# Reading a nanobody interface on an FHA domain

Our target was an FHA domain-containing protein from Microcoleaceae, and our binder was a nanobody of 121 residues.

Target: MSSGFGSDPIFQARLTPDNAKLLVRNSSSANQKFPLSQIRAIIGRSDAPMSIADIDLTECKIDNKSAISRRHAVIEWVEGKLQIIDLDSTNGTFVNGKQLLTTAPRQPSSPEILKSGDIIKLGNIELEVIADG

Starting nanobody: QVQLVESGGGLVQAGGSLRLSCAASGFDIRFANIHWYRQAPGKEREWVAAITSGGLNTHYADSVKGRFTISRDNAKNTVYLQMNSLKPEDTAVYYCNVEDFGNIREVKEYWGQGTQVTVSS

Let's look at how the starting design sat, numbering each chain sequentially rather than by an antibody scheme. CDR1 lay against the target's I39, R40 and I52, and framework W47 covered the target's A48 and P49. CDR2 made hydrogen bonds around the target's D54. CDR3 reached the target's I42, I85, L87 and P108, and its E99 formed a salt bridge with the target's R71.

Every structure and effect we will discuss was computed, not measured.

## 1. F31L, N33R and R105K

In CDR1, F31 had rested on the target's I39 and R40, and N33 had hydrogen-bonded to the target's I52 backbone. In CDR3, R105 had touched the target's Q107 and P108. The variant was predicted to bind far worse than the start. No reliable pose emerged, so we cannot assign blame.

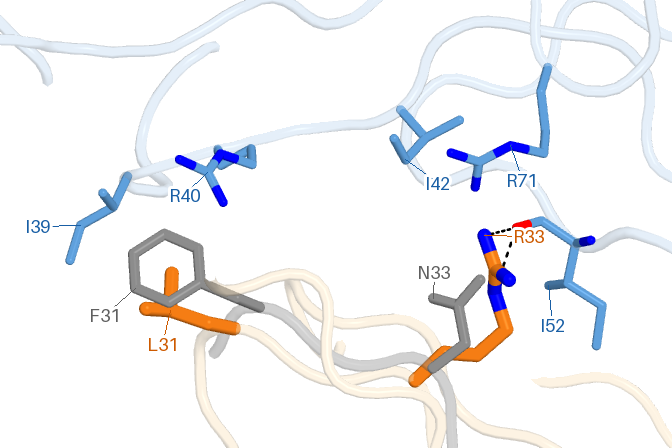
N33R and F31L near the target's I39, R40 and I52, with old side chains gray, new ones orange and target residues blue. Throughout, dashed lines are the polar contacts of just the one model drawn; a bond that most other predictions lack is treated as absent in the text.

## 2. G54V and R105P

The backbone of CDR2's G54 had hydrogen-bonded to the target's D54, while R105 had met the target's Q107 and P108. These edits probably left the binder holding on much less tightly. The complex could not be placed confidently. Both replacements restrict the backbone, so either may have distorted its loop.

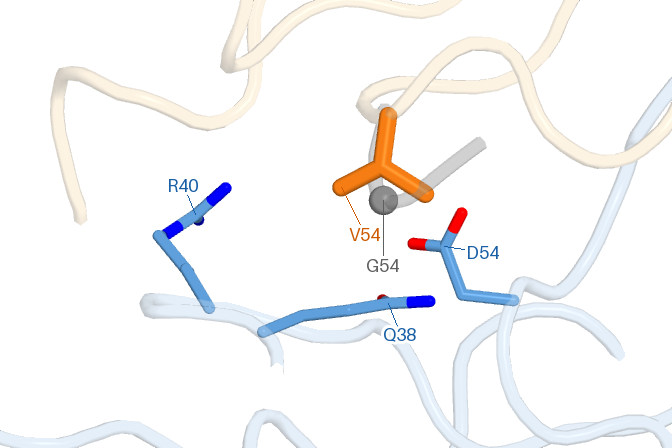
G54V beside the target's Q38, R40 and D54.

## 3. G55N and G102F

G55 in CDR2 had only grazed the target's D54, and G102 in CDR3 the target's R40. The binder bearing both edits was expected to stick less well than the start. Yet N55 gained hydrogen bonds to the target's D54, and F102 a backbone bond to the target's R40. The binder's F101 shifted from the target's R40 to R71, but the contacts don't readily explain the loss.

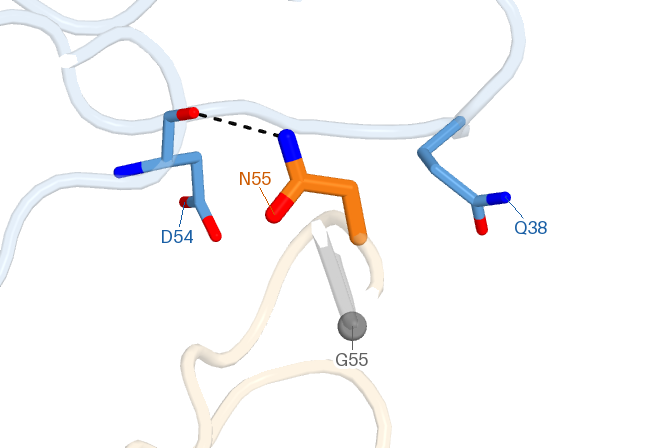
G55N with the target's Q38 and D54.

## 4. R30G and G54L

CDR1's R30 had brushed the target's I39, and G54 had bonded to the target's D54. The pair probably impaired binding severely. G30 made no lasting contact. L54 kept the backbone bond and added packing on the target's Q38, A41 and D54, but the binder's L56, F101 and R105 each lost a contact. Leucine may have crowded the site.

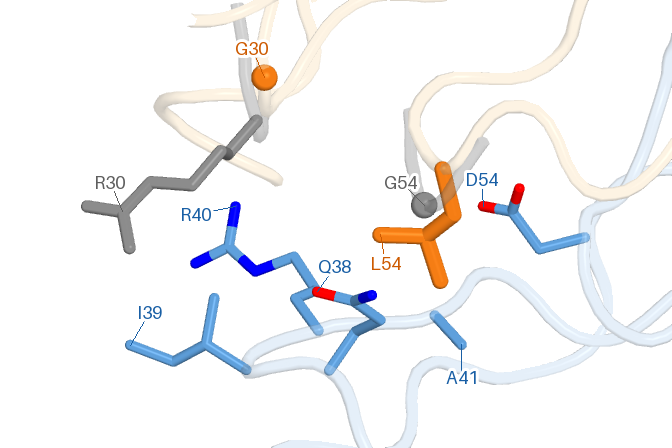
G54L and R30G with the target's Q38, I39, A41 and D54.

## 5. S53L

CDR2's S53 had hydrogen-bonded to the target's D54. The predicted effect of S53L on binding was positive, and this became the best design so far. Leucine gave up that bond to lie against the target's R40 and I42, while the binder's G55 and L56 gained backbone bonds to the target's D54. I would infer that leucine covered a nonpolar patch, including the arginine's hydrocarbon stem, while the backbone satisfied the aspartate.

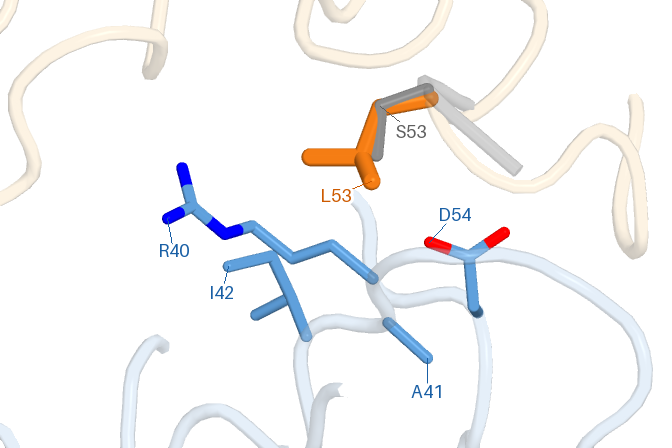
S53L among the target's R40, I42 and D54.

## 6. F31W, I51Y and G54A

F31 had lain on the target's I39 and R40, CDR2's I51 had skimmed the target's I52, and G54 had bonded to the target's D54. This variant probably bound about as well as the best design so far, and was not kept. W31 and Y51 repeated the old contacts. A54 held its backbone bond and touched the target's Q38, A41 and D54, suggesting room for a methyl group.

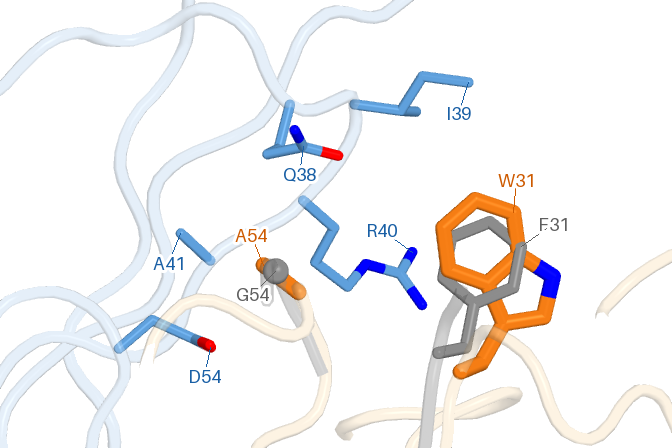
G54A and F31W with the target's Q38, I39, R40, A41 and D54.

## 7. F31K

Here F31, which covered the target's I39 and R40, was changed alone. F31K probably left binding about as tight, and was not carried forward. Lysine reached both residues despite bringing positive charge near the arginine, and the binder's N33 lost its hydrogen bond. Apparently a long aliphatic stem could stand in for the ring.

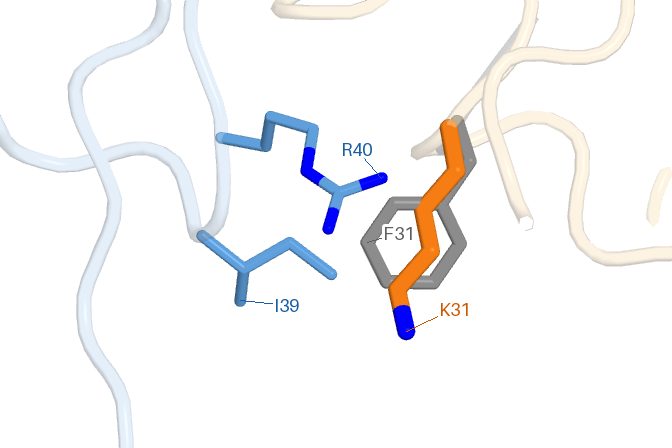
F31K against the target's I39 and R40.

## 8. N33M, N57H and R105K

N33 had bonded to the target's I52 backbone, CDR2's N57 to the backbone of the target's A53 and D54, and R105 to that of the target's P108. The binder bearing these edits was predicted to stick far less well than the best design so far. M33 and K105 packed without hydrogen-bonding, and H57 kept only the bond to the target's D54. The binder's H35, T52 and G55 also lost contacts, so the damage may have been distributed.

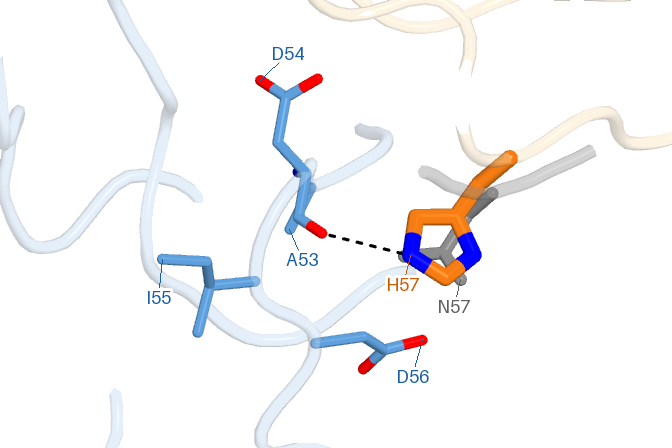
N57H beside the target's A53, D54 and D56.

## 9. I51G, L53I and G54V

In CDR2, I51 had grazed the target's I52, L53 had covered the target's R40 and I42, and G54 had bonded to the target's D54. The combination probably weakened binding greatly. G51 lost touch, and I53 no longer reached the target's R40. I53 and V54 made backbone bonds to the target's D54, but the binder's G55 and L56 lost theirs. Two adjacent beta-branched residues may have reshaped the loop.

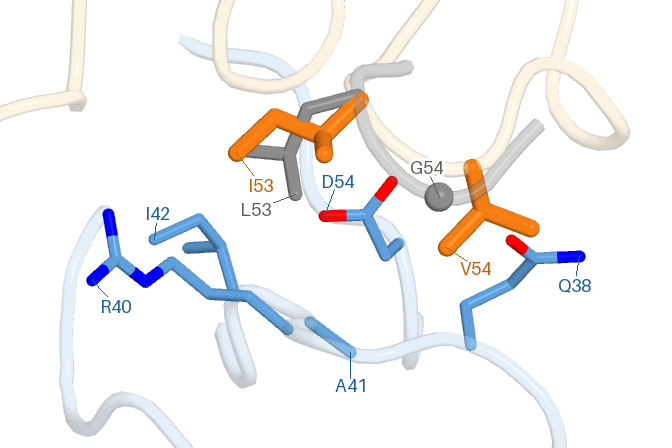
L53I and G54V with the target's Q38, R40, I42 and D54.

## 10. F101W and R105A

CDR3's F101 had packed against the target's I42 and R71, with a backbone bond to the target's R40. R105 had bonded to and rested on the target's P108. The computed effect was positive, giving a new best design so far. W101 kept its contacts and added the target's V74 and L87, while A105 retained only packing. The larger ring plausibly filled a hydrophobic hollow, though neither edit was tested alone.

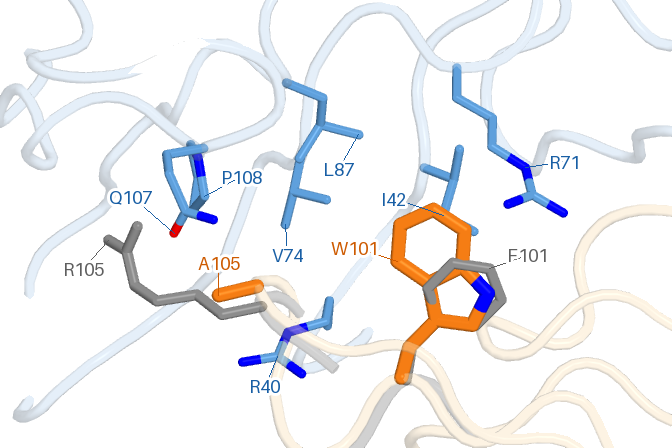
F101W and R105A with the target's I42, R71, V74, L87 and P108.

## 11. N33Y and T52H

N33 had by now only packed on the target's I52. CDR2's T52 had touched the target's I52, A53 and D54, hydrogen-bonding to the last. The variant probably bound far worse than the best design so far. No dependable pose was found; perhaps the rings were too big for these close quarters.

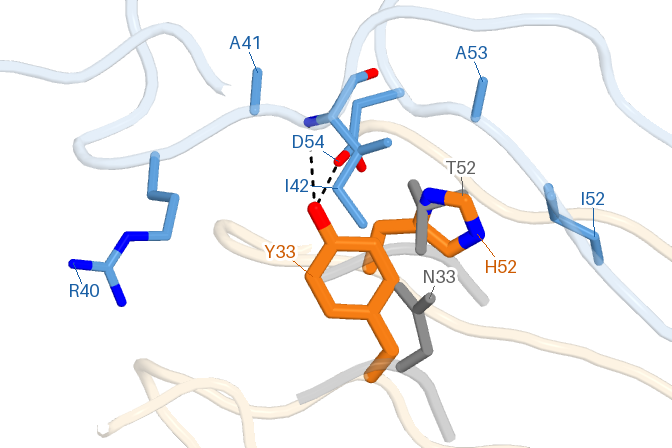
T52H and N33Y near the target's I52, A53 and D54.

## 12. A50V and W101V

CDR2's A50 had lightly touched the target's I52, and W101 had spanned the target's I42, R71, V74 and L87. These edits probably left the binder attached far more weakly. There was no trustworthy pose to inspect. Valine could hardly cover what tryptophan had, although A50V may have contributed too.

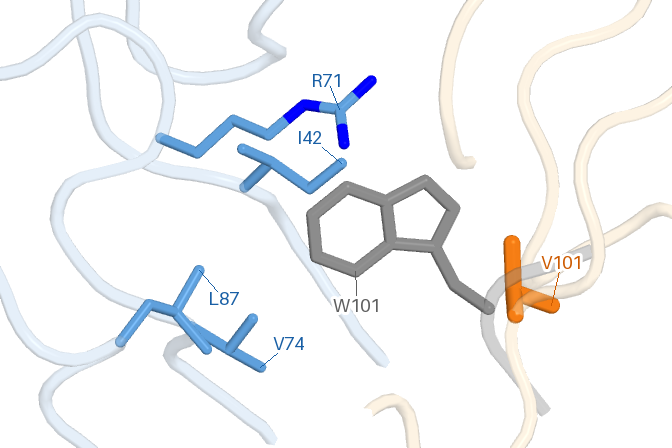
W101V overlaid on the earlier design's pose, with the target's I42, R71, V74 and L87.

## 13. I34T, N57Q and V107I

Neither CDR1's I34 nor CDR3's V107 had made steady target contact, while N57 had bonded to the backbone of the target's A53 and D54. The binder bearing these edits was predicted to stick better, and it became the best design so far. Q57 kept the bond to the target's D54 and packed against it, I107 just reached the target's R71, and T34 stayed clear. Such modest changes leave the gain unexplained.

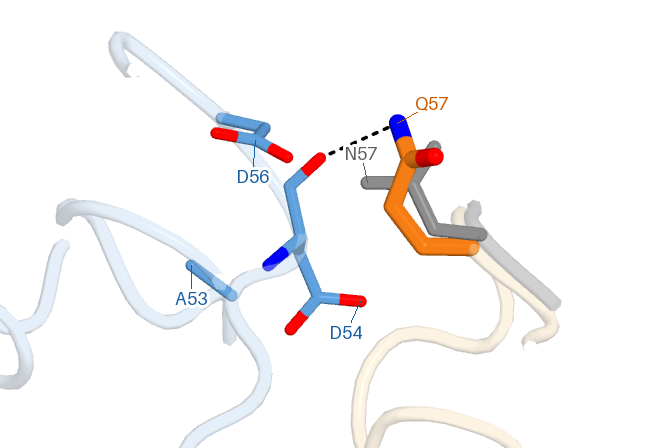
N57Q beside the target's A53, D54 and D56.

## 14. F31M, L53E and E99M

F31 had covered the target's I39 and R40, L53 the target's R40 and I42, and E99 had paired with the target's R71. The edits probably impaired binding badly. M31 held only the target's R40. E53 formed a salt bridge with that arginine but sat near the target's negative D54. M99 lost contact, and the binder's W101 came away from the target's I42, V74 and L87. The new charge pair apparently could not repay these losses.

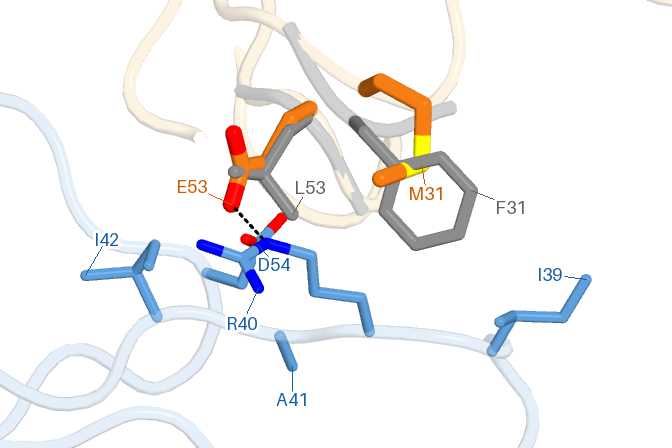
L53E and F31M with the target's I39, R40, I42 and D54.

## 15. N33A

N33 had packed against the target's I52. The modelled effect of N33A was strongly negative. Alanine scarcely reached that residue, and new packing there by the binder's A50 did not compensate. Since the larger replacements also appeared in losing designs, asparagine's particular size and polarity may suit this spot.

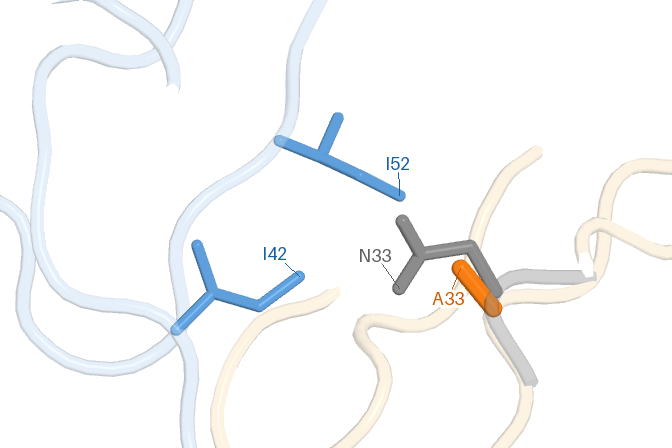
N33A near the target's I42 and I52.

## 16. F31L, G54F and L56K

F31 had rested on the target's I39 and R40. G54 and CDR2's L56 had made backbone bonds to the target's D54, with L56 also packing on the target's Q38 and D54. The variant probably bound far worse than the best design so far. L31 and K56 made only glancing contacts, and F54 lay on the target's Q38 and I39. Binder positions 54 to 56 all lost their bonds to the target's D54, suggesting that the ring displaced the loop.

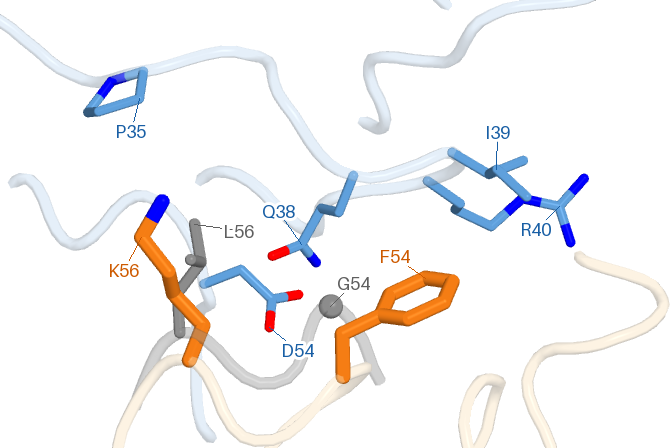
G54F and L56K with the target's Q38, I39 and D54.

## What this target wants

The best overall was design 13, carrying I34T, S53L, N57Q, F101W, R105A and V107I. It had a confidently modelled interface and was predicted to bind far better than the start.

Final nanobody: QVQLVESGGGLVQAGGSLRLSCAASGFDIRFANTHWYRQAPGKEREWVAAITLGGLQTHYADSVKGRFTISRDNAKNTVYLQMNSLKPEDTAVYYCNVEDWGNIAEIKEYWGQGTQVTVSS

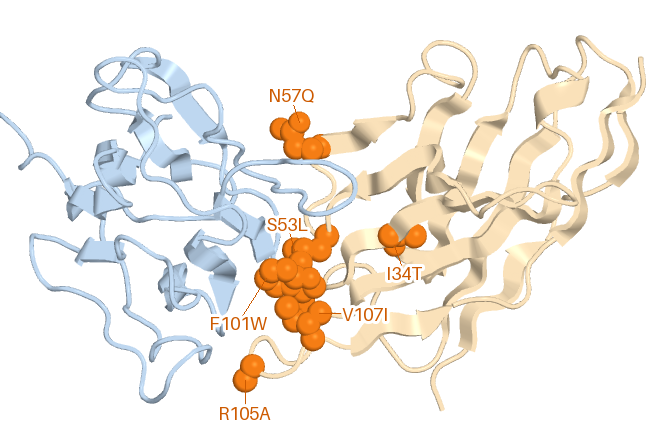
The final complex, with the target pale blue, the binder pale orange and side chains that differ from the start as orange spheres.

So what do the predictions favor? They favor nonpolar cover around the target's I42: leucine at binder position 53, the one gain isolated by a single edit, and a large aromatic at 101 reaching the target's V74 and L87. They favor a CDR2 that surrounds the target's D54 with hydrogen bonds from T52, the backbone of 54 to 56, and an amide at 57. The best design also kept the binder's E99 paired with the target's R71, and H35, W47 and H59 over the target's loop around A48 and P49.

Binder position 31 accepted phenylalanine, tryptophan or lysine, and 105 did not need arginine. The predictions argue against replacing the binder's N33, or putting anything larger than alanine at 54. They also discourage shrinking 101 or putting an acid at 53, though those warnings, like the one at 54, rest on combined edits.